# Antibody variants against a putative zinc ribbon domain-containing protein

The target is a putative zinc ribbon domain-containing protein: MEEKYCQSCAMPMGDTDEMYGSNLDGTKNEDYCKYCYMEGTFTSDISMEKMIEVCVPHMVSANSAMNEDEARKMMKEFFPTLKRWKIG

The starting antibody Fv, with each chain numbered sequentially: VH: QVQLVQSGAEVKKPGSSVKVSCKASGYTSLLYGYSWVRQAPGQGLEYLGYISLFILTANYNEKFKGRVTITADKSTSTAYMELSSLRSEDTAVYYCARDALWEEDPYGEKVWGQGTMVTVSS VL: DVVMTQSPLSLPVTLGQPASISCRSSQSVVNSYGINRLNWFQQRPGQSPRRLIYKASTRASGVPDRFSGSGSGTDFTLKISRVEAEDVGVYYCMQGRKSPATFGQGTKLEIK

All structures and outcomes here are computed rather than measured, so read each effect on binding as a prediction.

Trial 1. VH Y27Q+L101D changes two loops of the starting design. VH Y27, in CDR-H1, only grazes target E3 and G14, while VH L101, in CDR-H3, rests against target M59 and M74. Once both mutations are in the sequence, affinity is predicted to be far lower, and the start remains the running best. The variant cannot be placed reliably on the target, so its contacts are unknown. A charged aspartate is plausibly a poor substitute for leucine between two methionines, but the pair does not separate that cost from any due to VH Y27Q.

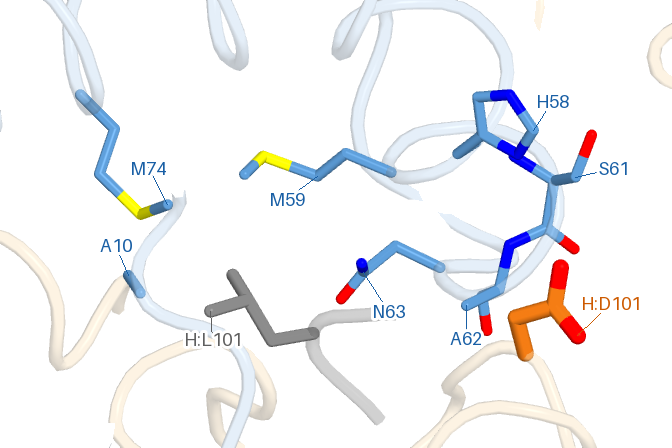
VH L101D, overlaid on the starting design's pose near target M59, N63 and M74, with the old side chain gray, the new one orange and target residues blue. Throughout, dashed lines are the polar contacts of just the one model drawn; the description keeps to bonds found in a majority of the models.

Trial 2. VL K98N replaces a CDR-L3 lysine that just reaches target N67. In this mutant, predicted target binding is about preserved, and the running best stays as it is. The asparagine finds no lasting partner, although a hydrogen bond appears between the backbones of VH E103 and target H58. The lysine's length and charge probably contribute little at this edge of the interface.

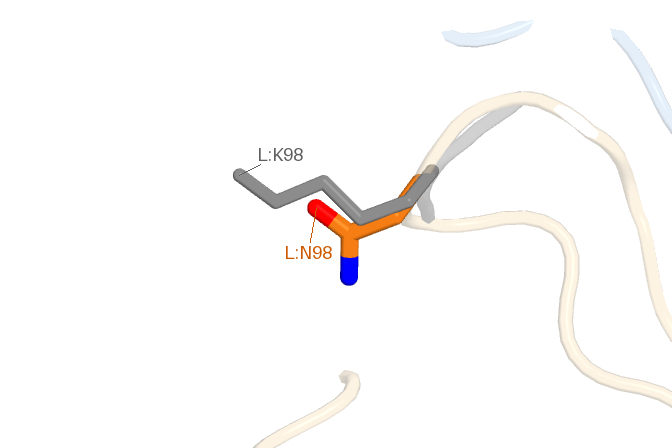
VL K98N, with no target residue near enough to be drawn.

Trial 3. VH F54V shrinks a CDR-H2 phenylalanine that lies against target F78. From what the model says, the mutation likely enhances binding, and it joins the running best. Valine touches both target M74 and F78, suggesting that a compact hydrophobic group fits this helical surface more easily than a ring. Changes elsewhere may matter too: hydrogen bonds form from VH Y50, D99 and E103 to target N63, S64 and S61, respectively, while VH L31, VH Y47 and VL N31 lose some packing.

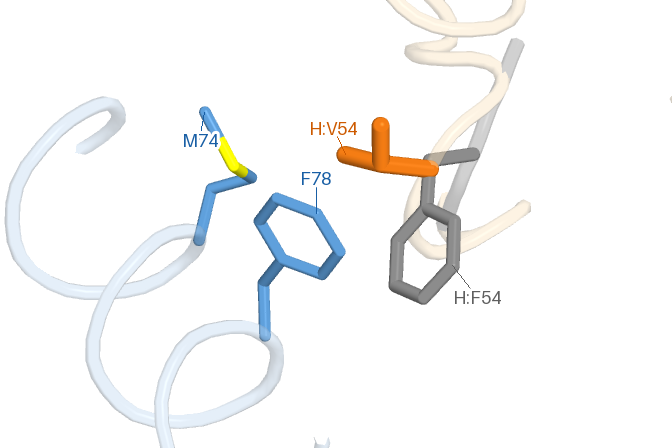
VH F54V beside target M74 and F78.

Trial 4. VL N31H+K55N alters CDR-L1, where the asparagine lightly touches target V60 and E68, and CDR-L2, where the lysine leans on target S61. With this pair in the sequence, affinity is expected to be lower, so neither mutation is kept. The histidine sits against target V60 and E68 and hydrogen-bonds to the latter, and the new asparagine bonds to both the backbone and side chain of target S61. The backbone of VH A100, however, loses its hydrogen bond to target N63. These contacts do not readily explain the decline, a reminder that added hydrogen bonds need not improve a design.

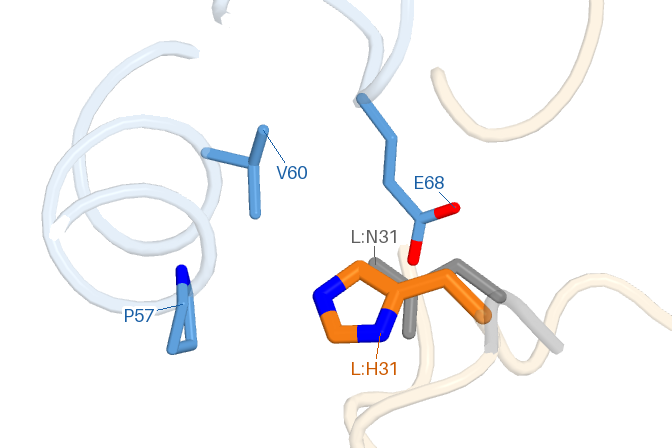
VL N31H among target P57, V60 and E68.

Trial 5. VH E104I replaces a CDR-H3 glutamate that contacts target M11 and hydrogen-bonds to target H58. The mutant's modelled target binding is roughly preserved, and the running best is unchanged. Isoleucine keeps the methionine contact but cannot make the hydrogen bond. Either that bond is worth little, or a more hydrophobic neighbor for the methionine makes up for it.

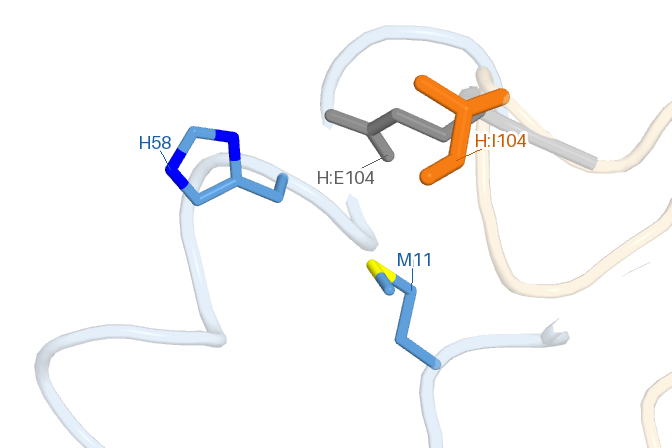
VH E104I beside target M11 and H58.

Trial 6. VH D105G removes a CDR-H3 side chain that rests on target P12 and brings its negative charge close to that of target E3. According to the model, this likely diminishes binding, and the aspartate stays. Glycine hardly reaches the proline, and VH Y27 loses its packing against target M1. Lost contact and a more flexible loop may together outweigh any relief from charge repulsion.

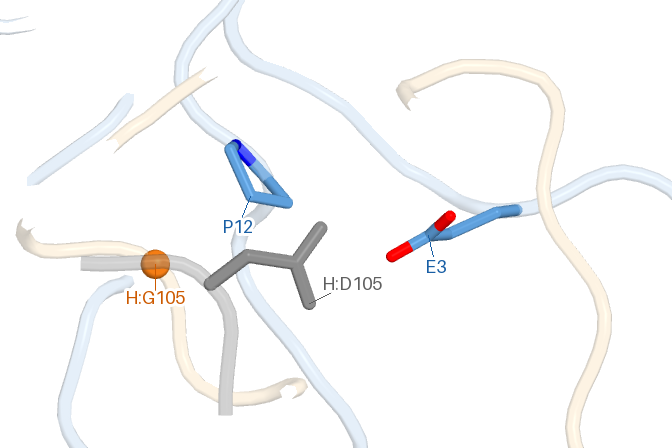
VH D105G near target E3 and P12.

Trial 7. VH S52V changes a CDR-H2 serine in faint contact with target M74. Once valine is in place, affinity is predicted to be higher, and the running best now carries VH S52V+F54V. The valine itself only brushes target M66. Around it, VH L31 and Y47 regain packing against target F78 and A65, respectively, and VH Y50 moves its hydrogen bond from target N63 to E70. VH V54 lets go of target M74, and VH A100 loses its backbone bond to target N63. The benefit may therefore be indirect, with the branched side chain adjusting how its neighbors sit.

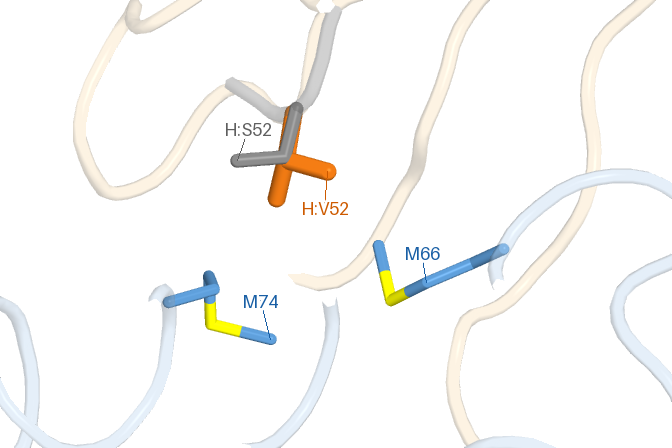
VH S52V near target M66 and M74.

Trial 8. VH D99F+K110E changes both ends of CDR-H3, where the aspartate lies against target N63 and the lysine skims target S64. In the double mutant, computed target binding is enhanced, and both mutations enter the running best. Phenylalanine covers target N63 and A65, and glutamate hydrogen-bonds to target S64. Target S61 also gains hydrogen bonds from VH E103 and VL K55, while some contacts drop away, including the bond from VL Y33 to target E53. A broad ring and a hydrogen-bond acceptor plausibly suit this loop of small residues, but neither mutation can be credited alone.

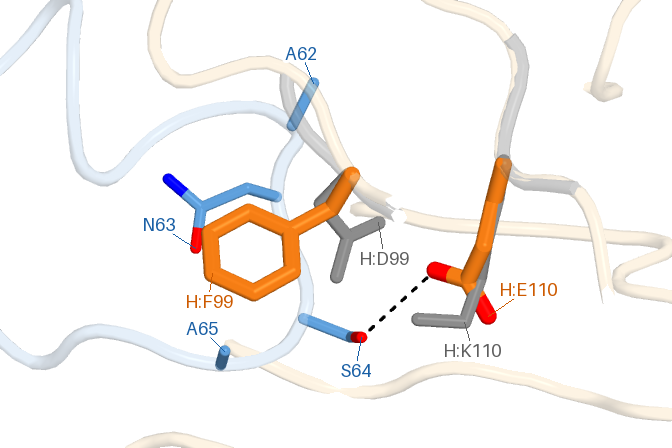
VH D99F+K110E alongside target A62, N63, S64 and A65.

Trial 9. VL S99N lengthens a CDR-L3 serine at the fringe of target N67 and E70. The model suggests little or no effect on binding, so the running best keeps serine. Asparagine does form a hydrogen bond to target E70. Such a bond may simply replace ones that both partners would otherwise make with water.

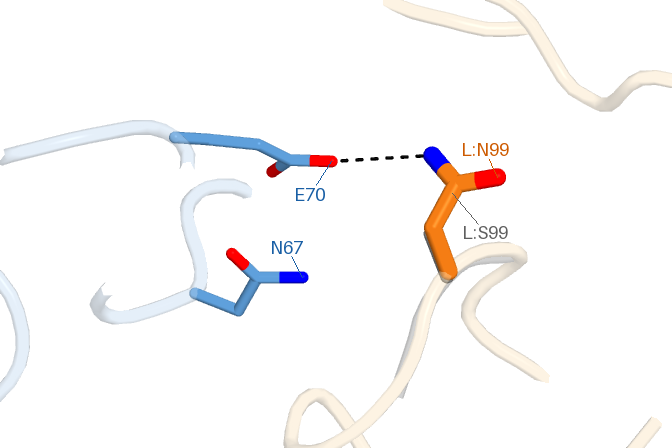
VL S99N near target N67 and E70.

Trial 10. VH Y32H swaps a CDR-H1 tyrosine that has no consistent contact with the target. With histidine in the sequence, predicted affinity is about unchanged, and the mutation is set aside. The new ring just reaches target E3, and VH L101 picks up contact with target M74. Both rings probably sit too far out for the choice to matter much.

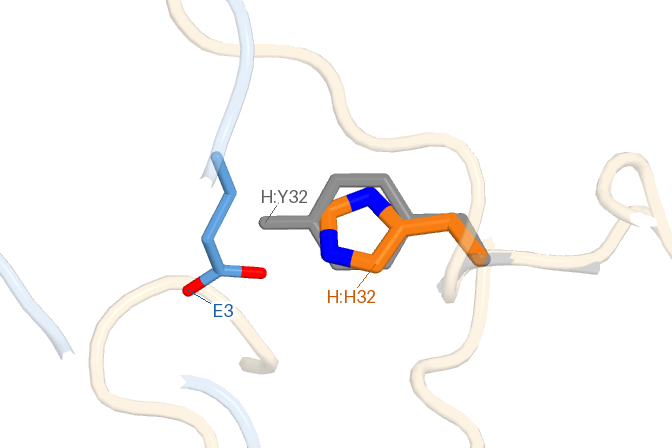
VH Y32H near target E3.

Trial 11. VH Y27G strips away a CDR-H1 ring that, in the running best, lies against target E3. This mutant has its predicted target binding largely preserved and is not carried forward. Glycine only grazes target M1, while VH E103 and E104 add contacts with target H58. The tyrosine appears dispensable here. That points toward VH L101D as the main problem in trial 1, although both the replacement and the surrounding sequence differ.

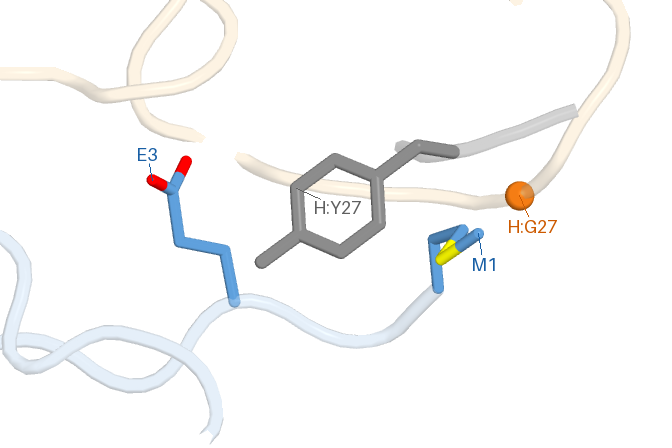
VH Y27G near target M1 and E3.

Trial 12. VL Y33F+R37L changes two CDR-L1 residues. The tyrosine lies against target V56, P57 and E68 and hydrogen-bonds to target R72, while the arginine bonds to the target backbone at V60, N63 and M66. From what the model says, the pair likely diminishes binding, and the running best holds. Phenylalanine retains only the target V56 and P57 contacts, and leucine scarcely reaches target V60. The arginine's loss is a plausible cause, since a leucine side chain cannot donate hydrogen bonds to backbone carbonyls, but this trial alone cannot assign the effect.

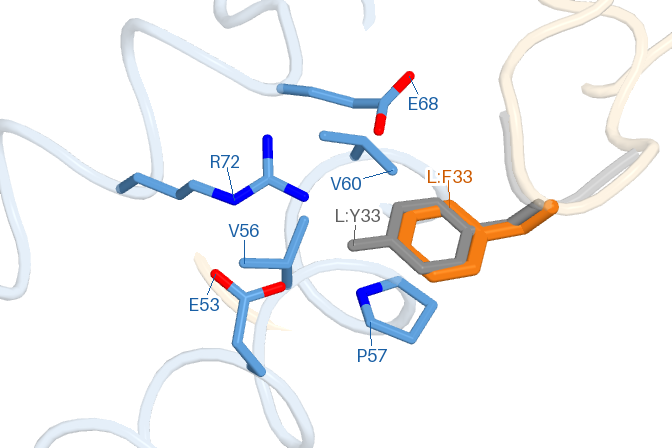
VL Y33F among target V56, P57, E68 and R72.

Trial 13. VH L30R puts a charge in place of a CDR-H1 leucine that rests against target Y5. Once arginine is in the sequence, affinity is expected to stay about the same, and the running best retains leucine. Arginine makes only glancing contact with target E2 and Y5, while VH L101 gains packing against target M74. A nearby acidic residue apparently offers little unless the opposite charges settle into a pair.

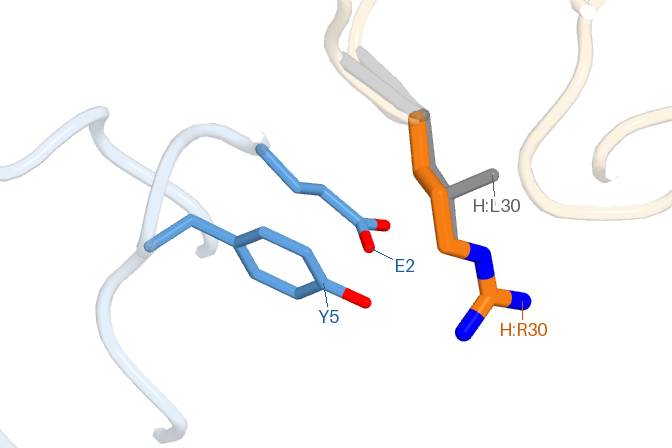
VH L30R near target E2 and Y5.

Trial 14. VH Y50M + VL R37L again replaces the arginine that bonds to the target backbone at V60, N63 and M66. It also replaces a CDR-H2 tyrosine that contacts target A65, M66 and E70, with a hydrogen bond to the glutamate. In this mutant, modelled target binding is diminished, and neither change is kept. Methionine holds target A65 and M66 but loses E70, and leucine again only skims target V60. Both pairs containing VL R37L fare worse, which strengthens the inference that the arginine matters without clearing VH Y50M.

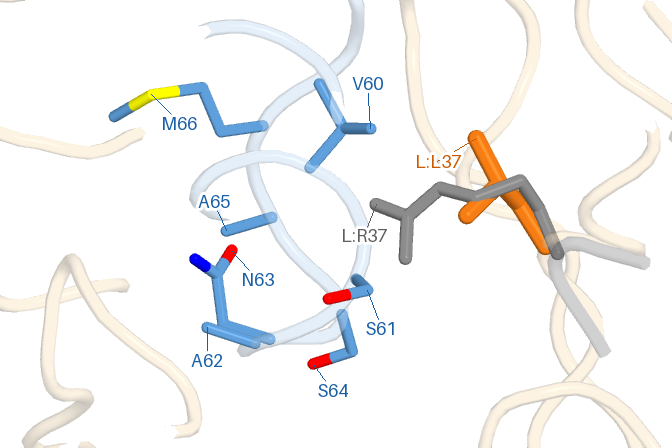
VL R37L beside the target stretch from V60 to M66.

Trial 15. VL Y33F, on its own, removes the hydroxyl from the tyrosine that bonds to target R72 and lies against target V56, P57 and E68. By the model's account, it likely has no appreciable effect on binding, and the running best stands. Phenylalanine loses the hydrogen bond but keeps the packing, and CDR-H3 adds contacts with target H58 and M74. The hydroxyl seems expendable, leaving VL R37L as the likelier source of the decline in trial 12.

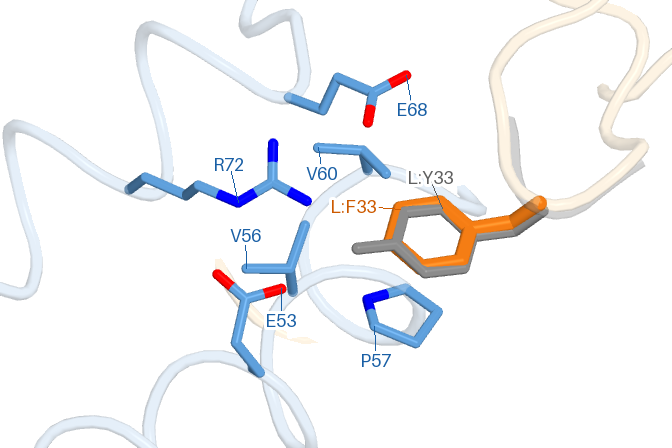
VL Y33F with target E53, V56, P57, V60, E68 and R72.

Trial 16. VL S32H enlarges a CDR-L1 serine that hydrogen-bonds to target E68 through both its backbone and its side chain. With the mutation in place, computed affinity is essentially unchanged, and serine is retained. Histidine keeps only the backbone bond. That bond needs no particular side chain, which may explain the tolerance.

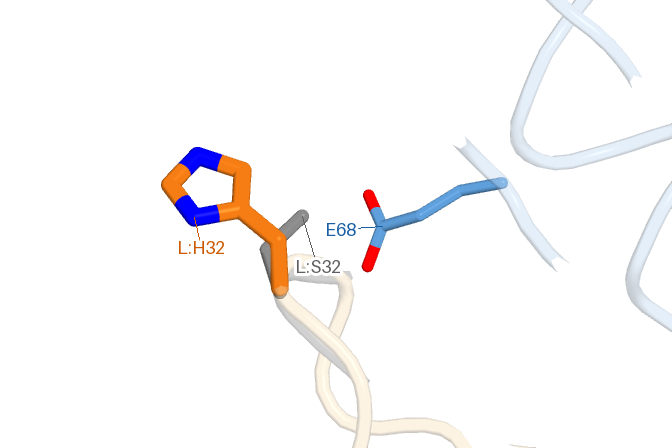
VL S32H beside target E68.

Trial 17. VL M94E introduces a charge at a CDR-L3 methionine that touches target S64. The mutant's predicted target binding is about preserved, and the running best does not change. Glutamate touches the same serine. VH Y47, L101 and E103 gain contacts, while VL I35 loses its packing against target S61 and VL K55 its hydrogen bond to it. These shifts may offset one another, and a small polar serine can probably accept either neighbor.

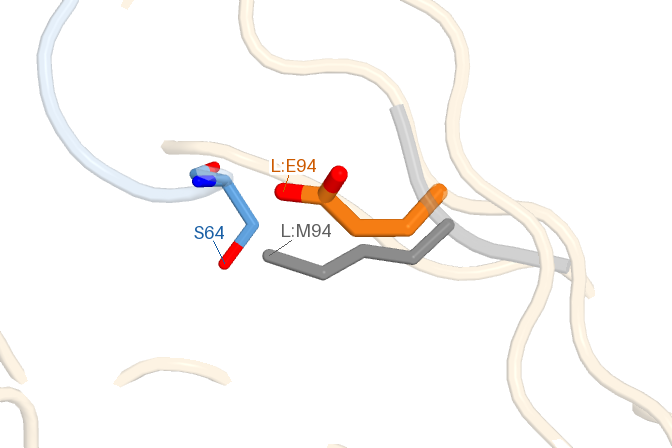
VL M94E beside target S64.

The best design overall carries VH S52V+F54V+D99F+K110E with VL unchanged. Its interface is modelled with confidence, and it is predicted to bind far better than the start.

Its sequence is: VH: QVQLVQSGAEVKKPGSSVKVSCKASGYTSLLYGYSWVRQAPGQGLEYLGYIVLVILTANYNEKFKGRVTITADKSTSTAYMELSSLRSEDTAVYYCARFALWEEDPYGEEVWGQGTMVTVSS VL: DVVMTQSPLSLPVTLGQPASISCRSSQSVVNSYGINRLNWFQQRPGQSPRRLIYKASTRASGVPDRFSGSGSGTDFTLKISRVEAEDVGVYYCMQGRKSPATFGQGTKLEIK

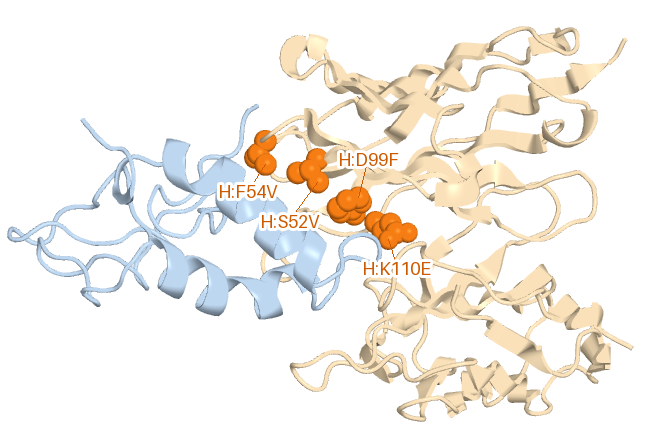
The whole final complex, with the target pale blue, the binder pale orange and side chains that differ from the start shown as orange spheres.

The predictions favor a binder that engages the target stretch from V60 to M66 with both chains. They support arginine at VL 37 to donate hydrogen bonds to its backbone, and the combination of phenylalanine at VH 99 and glutamate at VH 110 to meet target N63, S64 and A65. Near target M66, M74 and F78, they favor compact hydrophobic side chains, with valines at VH 52 and 54 and probably leucine at VH 101. VH W102 spreads across target A10, M11, P12, C55, H58 and M59 and looks central, although no trial tests it. At VL 33, either tyrosine or phenylalanine serves to cover target V56 and P57.

The predictions argue against glycine in place of VH D105 and against the pair VL N31H+K55N. By inference from paired mutations, they also discourage aspartate at VH 101 and leucine at VL 37, and keeping VH Y50 is the cautious choice. VH 27, 30, 32 and 104 and VL 32, 94, 98 and 99 each tolerate the single substitution tried. At those positions, gaining or losing a side-chain hydrogen bond does little to predicted binding.